Interviewer: The starting design is a minibinder of 79 residues, and its target is the ClpXP protease specificity-enhancing factor from Sutterellaceae, possibly just one domain of it.

Target sequence: MQQSTLVLPLSRPEFKPYIVQALLDWCENEGFTPYMVAVVDDFTQVPREYVNRDDDSIVLCVSREATHQFQIEPEEIRFHARFGETSHEIIIPMNRVAALFPKENPDLMSYFPVTPTTPGQQQNKAAETNDDEDIPVFTKV

Starting binder: SLSIKERIAEIFIEVKDEMENRDPDMFQELLRLYWRIMRLLHEIEISARGGIPPTREQLEELERLIEEFMELIREFLSQ

The two are predicted to dock like this:
Amino acid sequence: MQQSTLVLPLSRPEFKPYIVQALLDWCENEGFTPYMVAVVDDFTQVPREYVNRDDDSIVLCVSREATHQFQIEPEEIRFHARFGETSHEIIIPMNRVAALFPKENPDLMSYFPVTPTTPGQQQNKAAETNDDEDIPVFTKV
Amino acid sequence: SLSIKERIAEIFIEVKDEMENRDPDMFQELLRLYWRIMRLLHEIEISARGGIPPTREQLEELERLIEEFMELIREFLSQ
């Protein structure tokens, strides 16, 4: 009989950023090169020529050597990376992360559910505005 | 008896470094095909654990993806 272990809420969306961070820390500790798969939507900022037209997926190297200013937040992952000769700012909604695997041991792939991006959850980050009279930041005197 | 998953992973490991160095565009395609195959195998495995056999569509797609993967490998090796 397979022993039942601790029941963990690993599939809950709020745990995903922690799981991603743990997998990345593990890859760094082992000297592995992590690759991340995302399913691109309108809120995903990536160079579109690298997106698979059949399933809208993109495969990204997310090692410390391949990325600059890498940040994991509850709502998204942000970093800068080179594609060809050009550096791009990459923004991936956390809900669009589909998989993570080390290149050196690719059968150790972690899979995540992909869900639609809910507009407004990225408050102020996706706030586009035509009001250049933004909030007057009064340094009042 | 190696599973399909194990065989695809072994082939990937054997070619990845040379392909990445010699033909980065082909390597990107290798990564994409690898992920699509592994994702589909994962979905089939999950369904099987629930007592649901793979659909005809899943098997046909898997066969197509593996054929594309092997064709990419043959193209690389012929260079």
């Amino acid at each position: 009989m397979q022993q039942s272990t601790l029941v963990l809420p690993l599939s809950r969306p709020e745990f995903k950023p922690y799981i991603v961070q743990a997998l990345l820390d593990w890859c760094e500790n082992e000297g592995f090169t992590p690759y991340m798969v995302a399913v691109v939507d309108d809120f995903t900022q990536v160079p579109r020529e690298y997106v698979n037209r059949d399933d809208d997926s993109i495969v990204l190297c997310v090692s410390r050597e391949a990325t600059h200013q890498f940040q994991i937040e509850p709502e998204e992952i942000r970093f800068h990376a080179r594609f060809g000769e050009t550096s791009h700012e990459i923004i991936i909604p956390m809900n669009r992360v589909a998989a993570l695997f080390p290149k050196e041991n690719p059968d150790l792939m972690s899979y995540f559910p992909v869900t639609p991006t809910t507009p407004g959850q990225q408050q102020n980050k996706a706030a586009e505005t035509n009001d250049d009279e933004d909030i007057p930041v009064f340094t009042k005197v | 008896s190696l599973s399909i998953k194990e065989r695809i992973a072994e082939i990937f490991i054997e070619v990845k470094d040379e392909m990445e160095n010699r033909d980065p565009d082909m390597f990107q395609e290798l990564l994409r095909l690898y992920w699509r195959i592994m994702r589909l195998l994962h979905e089939i495995e999950i369904s099987a654990r629930g007592g649901i056999p793979p659909t005809r569509e899943q098997l046909e797609e898997l066969e197509r993806l593996i054929e594309e993967f092997m064709e990419l490998i043959r193209e690389f090796l012929s260079q």

How does it sit?

Designer: Every structure and binding effect here is a computational prediction, with no experimental measurement behind it. The binder's second helix lies across target strands carrying Y35, V37, V59, F101 and Y111, and reaches the loop with D54 and D55. Its first helix rests against another target loop, around K103 and P106.

Interviewer: The first candidate is F27->M, where the binder's phenylalanine only grazes the target's Y35 and K103. Would the complex be more or less stable?

Designer: Much less stable, by prediction, so the starting design remains the parent. Methionine makes no lasting target contact, although binder D17 gains a salt bridge to target K103. The ring may help hold the binder's helices in place, which a flexible chain would do less well.

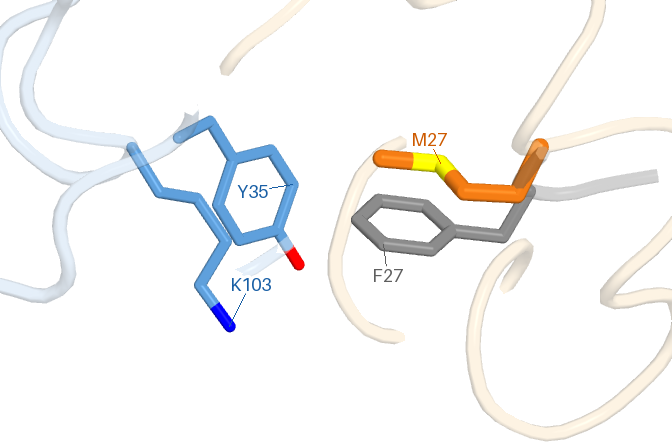
F27->M beside target Y35 and K103, with the old side chain gray, the new one orange and target residues blue. These views use one predicted model apiece and draw its polar contacts as dashes; the text goes by what most predictions agree on, which may be fewer bonds.

Interviewer: Binder K16 lies against target K103. Is K16->R good or bad for binding?

Designer: Neither, in the model, and lysine stays. Arginine packs against target K103 and E104 and hydrogen-bonds to their backbone. Those bonds may merely replace ones made with water.

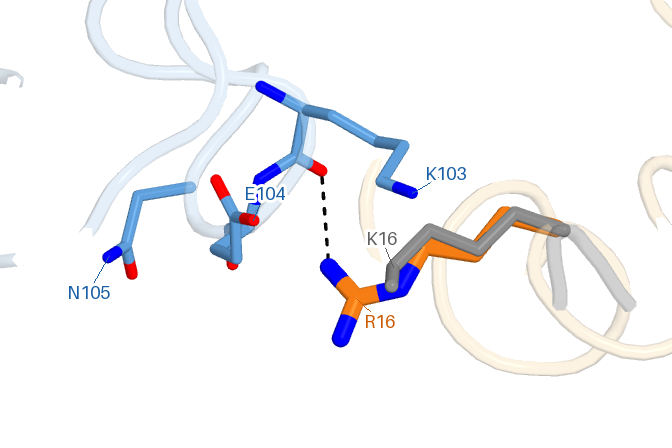
K16->R with target K103, E104 and N105.

Interviewer: Binder W35 sits on the target's V37, S57, A98 and M109. After W35->L, does the binder attach better?

Designer: No, it is predicted to attach far less well, and no reliable bound arrangement emerges. Leucine is hydrophobic too, but probably too short to cover the patch a broad ring spans.

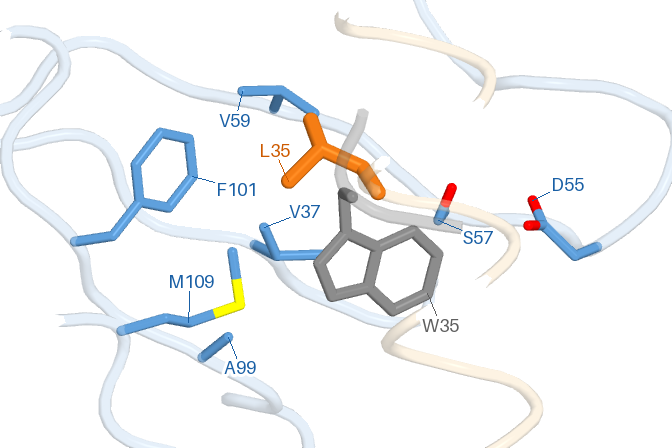
W35->L among target V37, D55, S57, V59, A99, F101 and M109.

Interviewer: Binder D17 just brushes target K103. Does the D17->E variant lose affinity?

Designer: Yes, predicted affinity falls. Glutamate finds no stable partner on the target, and binder Y34 loses its hydrogen bond to the backbone of target D107. The charge is unchanged, so the extra length may be unsettling the fit.

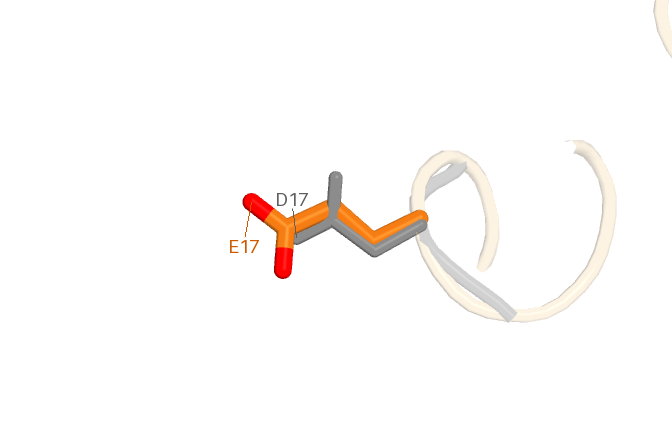
D17->E, with the old binder overlaid on the new pose and no target residue near enough to draw.

Interviewer: Binder M38 packs against target M109 and has a backbone hydrogen bond with target Y111. What would M38->L do to the stability of the complex?

Designer: The computed stability drops sharply, leaving no convincing pose. Leucine keeps the same backbone groups, so I suspect shape: unbranched methionine can bend into a space that a branched side chain may not fit.

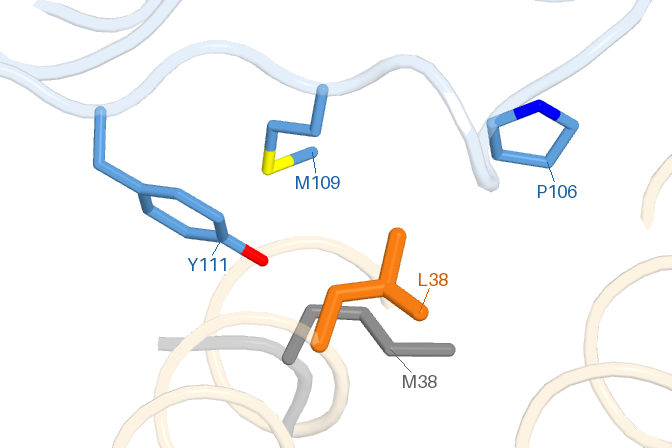
M38->L with target P106, M109 and Y111.

Interviewer: Binder H42 leans on target Y111. Good or bad for binding: H42->R?

Designer: The prediction is neutral, so histidine is kept. Arginine also rests on that tyrosine, while binder M38 loses its packing against target M109. Both side chains have a flat group that can lie on a ring, which may make them interchangeable here.

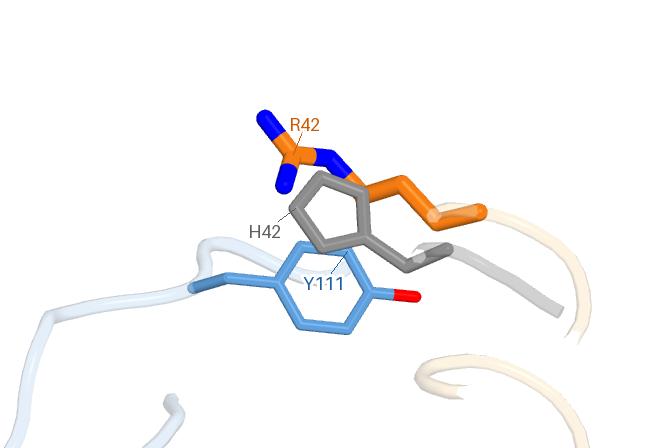
H42->R next to target Y111.

Interviewer: Back at binder D17, with its slight touch on target K103, does D17->W improve attachment?

Designer: No, the modelled attachment is far poorer. Tryptophan makes no sustained target contact. Both larger residues fare worse than aspartate, suggesting that extra size is unwelcome, though the contacts don't explain so large a fall.

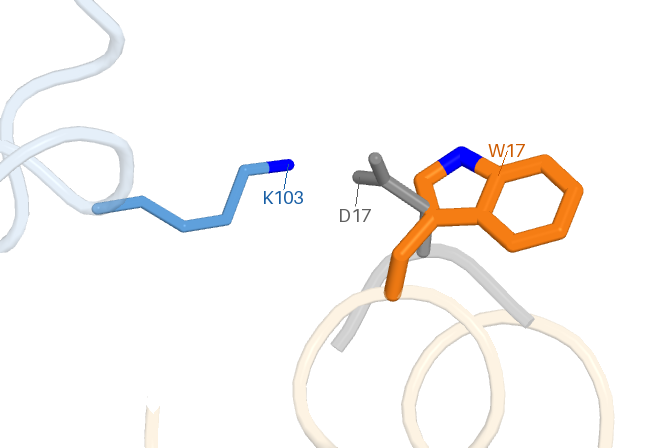
D17->W near target K103.

Interviewer: Binder E20 forms a salt bridge with target K103. Does E20->K cost affinity?

Designer: Yes, affinity is expected to drop. The new lysine hydrogen-bonds to target Y35, and binder F27 settles against target K103. But the salt bridge gives way to neighbouring positive charges, and that probably outweighs the gains.

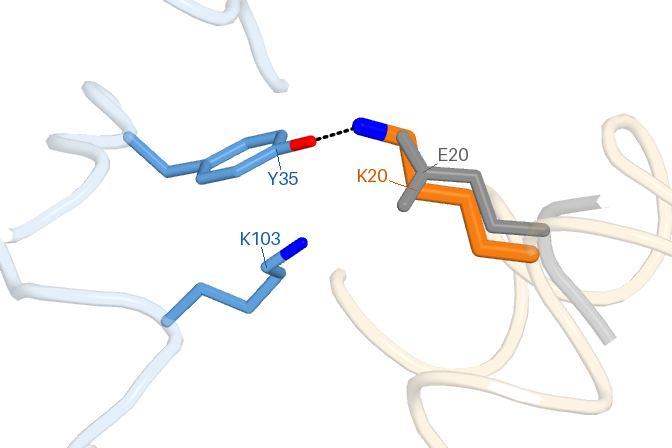
E20->K with target Y35 and K103.

Interviewer: Binder I13 rests on target P106. With I13->Y, is the complex more or less stable?

Designer: Less stable, as computed. Tyrosine still touches target P106, packs against D107, and hydrogen-bonds to N105 and D107, including the latter's backbone. Other contacts shift too: binder K16 trades packing on target K103 for a bond to the backbone of E104, and binder Y34 loses its bonds to the backbone of target P106 and D107. The bulky ring seems to buy its contacts at its neighbours' expense.

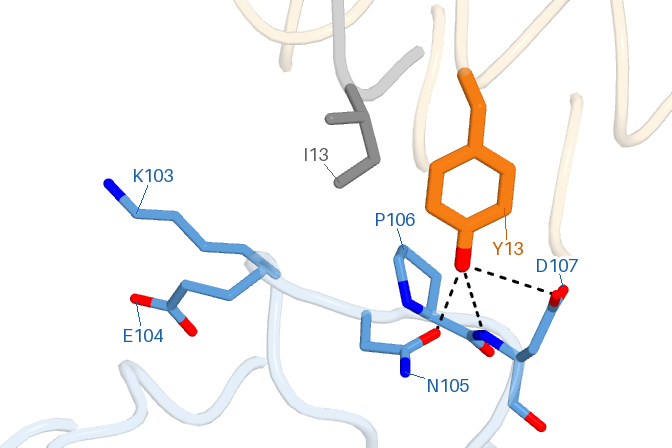
I13->Y along target K103, E104, N105, P106 and D107.

Interviewer: Returning to binder E20 and its salt bridge with target K103, is E20->M good or bad?

Designer: Very bad for predicted binding, with no dependable pose. Methionine has similar reach but no charge. Together with the lysine result, this suggests that the negative charge matters. Why the neutral residue fares worse than the positive one is unclear.

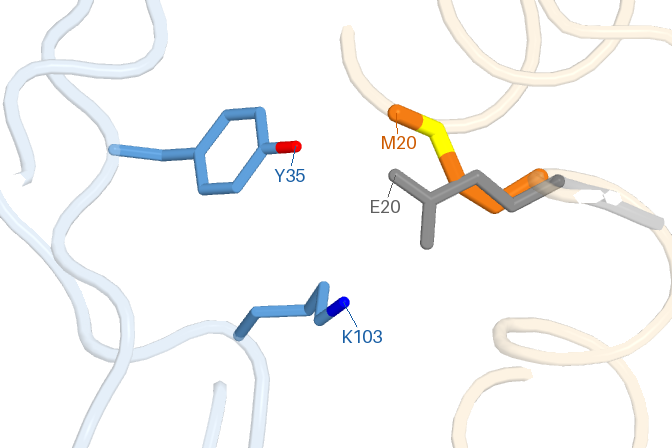
E20->M with target Y35 and K103.

Interviewer: Take binder W35 again, on target V37, S57, A98 and M109. Does the binder attach better after W35->Y?

Designer: Yes, far better in the prediction, and this candidate becomes the parent. The tyrosine keeps target V37 and M109 and meets A99 in place of S57 and A98. Binder F27 also comes to rest on target K103. A smaller ring may seat more snugly than tryptophan while offering the reach and flat face that leucine lacks.

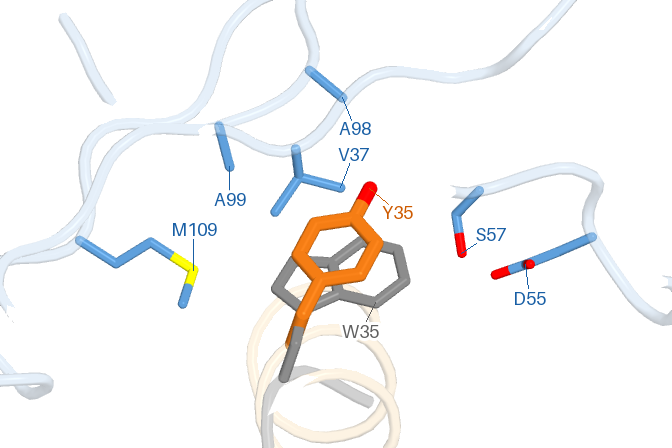
W35->Y among target V37, D55, S57, A98, A99 and M109.

Interviewer: The binder's new Y35 covers target V37, A99 and M109. Does Y35->Q lose affinity?

Designer: Yes, the predicted loss is large, and the model finds no trustworthy placement. Glutamine has a polar tip, as tyrosine does, but no ring. With leucine also faring badly, this nonpolar patch appears to favor an aromatic side chain.

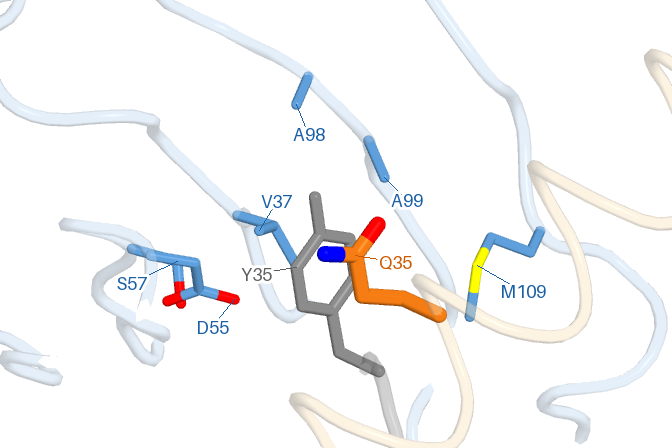
Y35->Q among target V37, D55, S57, A98, A99 and M109.

Interviewer: In this parent, binder F27 lies against target K103. Would F27->H make the complex more or less stable?

Designer: It is modelled as far less stable. Histidine gives up that packing and only skims the target's Y35. Methionine is hydrophobic without a ring, and histidine is a smaller, polar ring, so the position seems to need both qualities of phenylalanine.

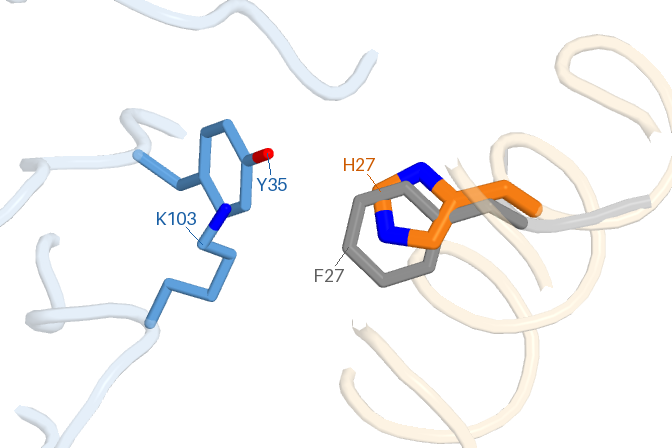
F27->H beside target Y35 and K103.

Interviewer: Binder A9 hardly reaches target D107. Is A9->V good or bad for binding?

Designer: Good, by prediction, so valine joins the tyrosine in a new parent. It packs against target D107, and binder Y34 gains contact with target F101. The added methyl groups probably fill a small gap at the edge of the interface.

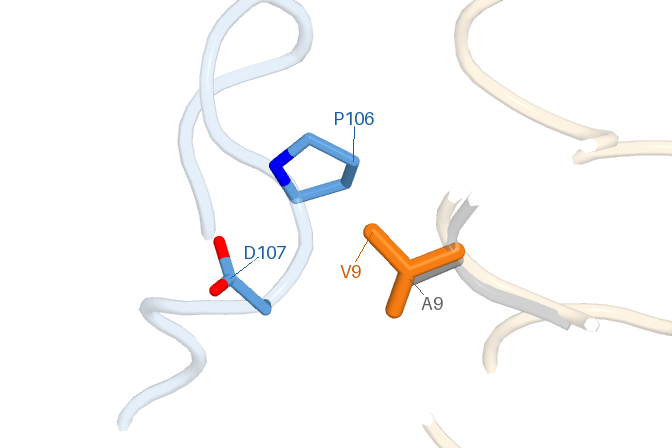
A9->V with target P106 and D107.

Interviewer: Binder F12 now sits on target P106. Does F12->Y help the binder attach?

Designer: No, it is expected to attach less well. Tyrosine keeps target P106, packs against K103 and hydrogen-bonds to that lysine's backbone. Binder E20 gains packing there too, but binder K16, Y34 and M38 lose theirs on target K103, F101 and M109, respectively. Accommodating the polar hydroxyl may pull the rest of the interface out of line.

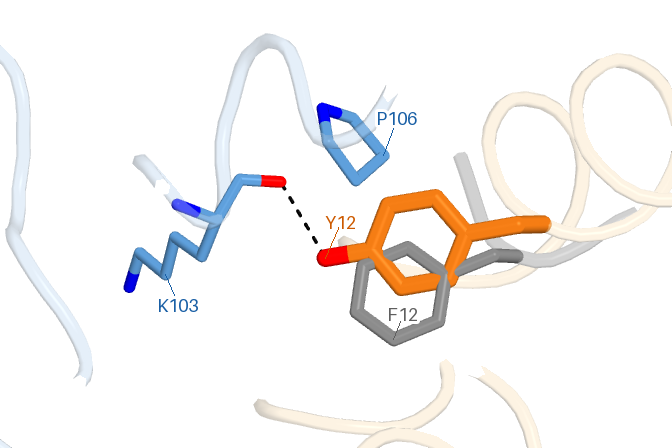
F12->Y with target K103 and P106.

Interviewer: What about I13->L, at the binder's other contact with target P106? Is affinity lost?

Designer: No, computed affinity is about the same, and the parent keeps isoleucine. Leucine rests on the same proline. A medium aliphatic side chain seems to suffice where tyrosine is disruptive.

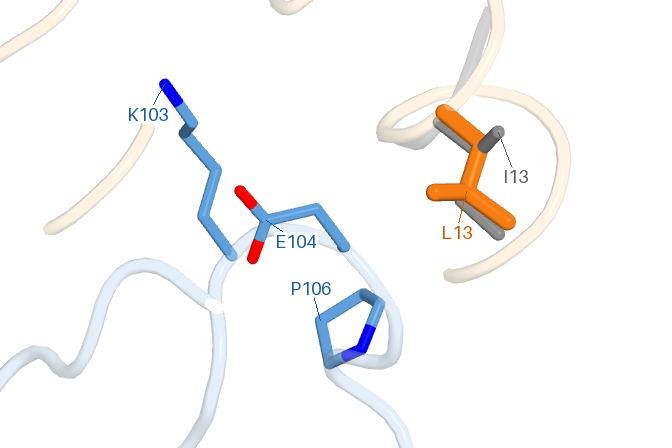
I13->L with target K103, E104 and P106.

Interviewer: Binder K16 still lies against target K103. How stable would the complex be with K16->V?

Designer: About equally stable in the model, so the parent is unchanged. Valine retains that packing, binder D17 gains a salt bridge with target K103, and binder F27 picks up the target's Y35. Since lysine, arginine and valine all serve, neither charge nor length appears decisive.

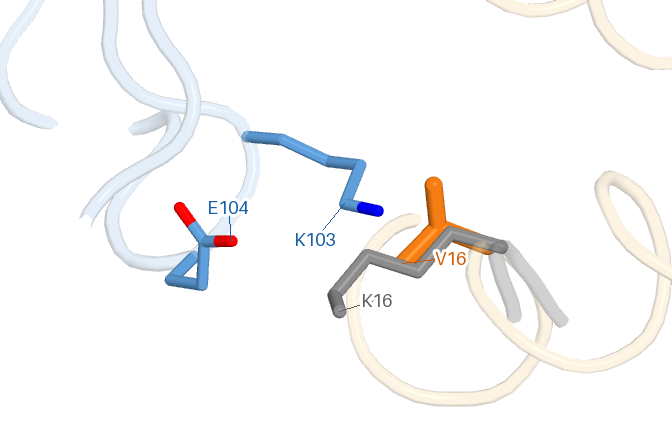
K16->V with target K103 and E104.

Interviewer: And F12->R, replacing the binder ring that rests on target P106: good or bad?

Designer: Predicted binding is far worse. Arginine still touches the proline and forms a salt bridge with target D107, to which binder Y34 gains a hydrogen bond. However, binder I13 comes off target P106, binder K16 comes off target K103, and binder Q28 loses its bond to the backbone of target V59. As with tyrosine, a new polar partnership seems to displace a better nonpolar fit.

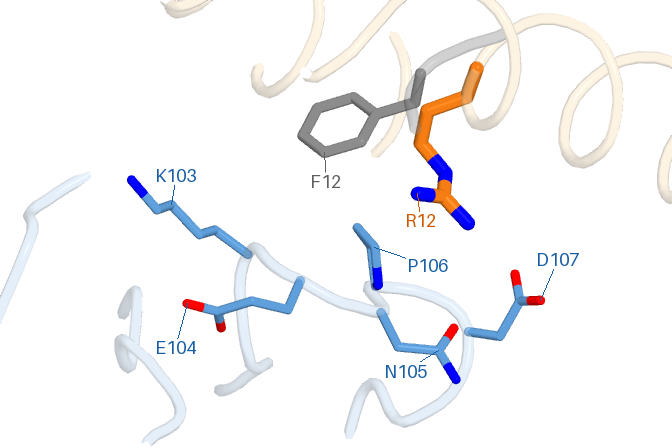
F12->R along target K103, E104, N105, P106 and D107.

Interviewer: Which design is best overall?

Designer: The one carrying A9->V/W35->Y. It is predicted to bind far better than the starting design, with a confidently modelled interface.

Final binder: SLSIKERIVEIFIEVKDEMENRDPDMFQELLRLYYRIMRLLHEIEISARGGIPPTREQLEELERLIEEFMELIREFLSQ

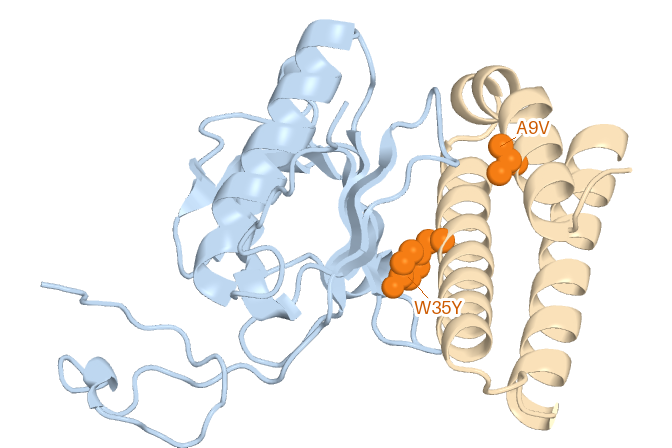
The whole final complex, with the target pale blue, the binder pale orange and the side chains that differ from the start as orange spheres.

Interviewer: So what does this target want from a binder?

Designer: On the binder's second helix, the predictions favor an aromatic ring at position 35, tyrosine above tryptophan, over target V37, A99 and M109. They also favor methionine at 38 against target M109 and phenylalanine at 27 by target K103. Histidine or arginine serves at 42.

Some contacts come from binder residues that are never varied, so their preferences are unknown. L31 and Y34 pack around target F101, R36 forms salt bridges with target D54 and D55, and Q28 and R39 hydrogen-bond to the target's backbone.

On the first helix, the predictions favor nonpolar side chains along the target's P106 and D107: valine at 9, phenylalanine at 12, and isoleucine or leucine at 13. Glutamate at 20 supplies the negative partner for target K103, while position 16 is tolerant.

They argue against removing the ring at 35, swapping the phenylalanine at 27, branching at 38, enlarging the aspartate at 17, or giving up the acid at 20. They also disfavor polar groups at 12 and a bulky ring at 13, where new hydrogen bonds or salt bridges come with losses elsewhere in the interface.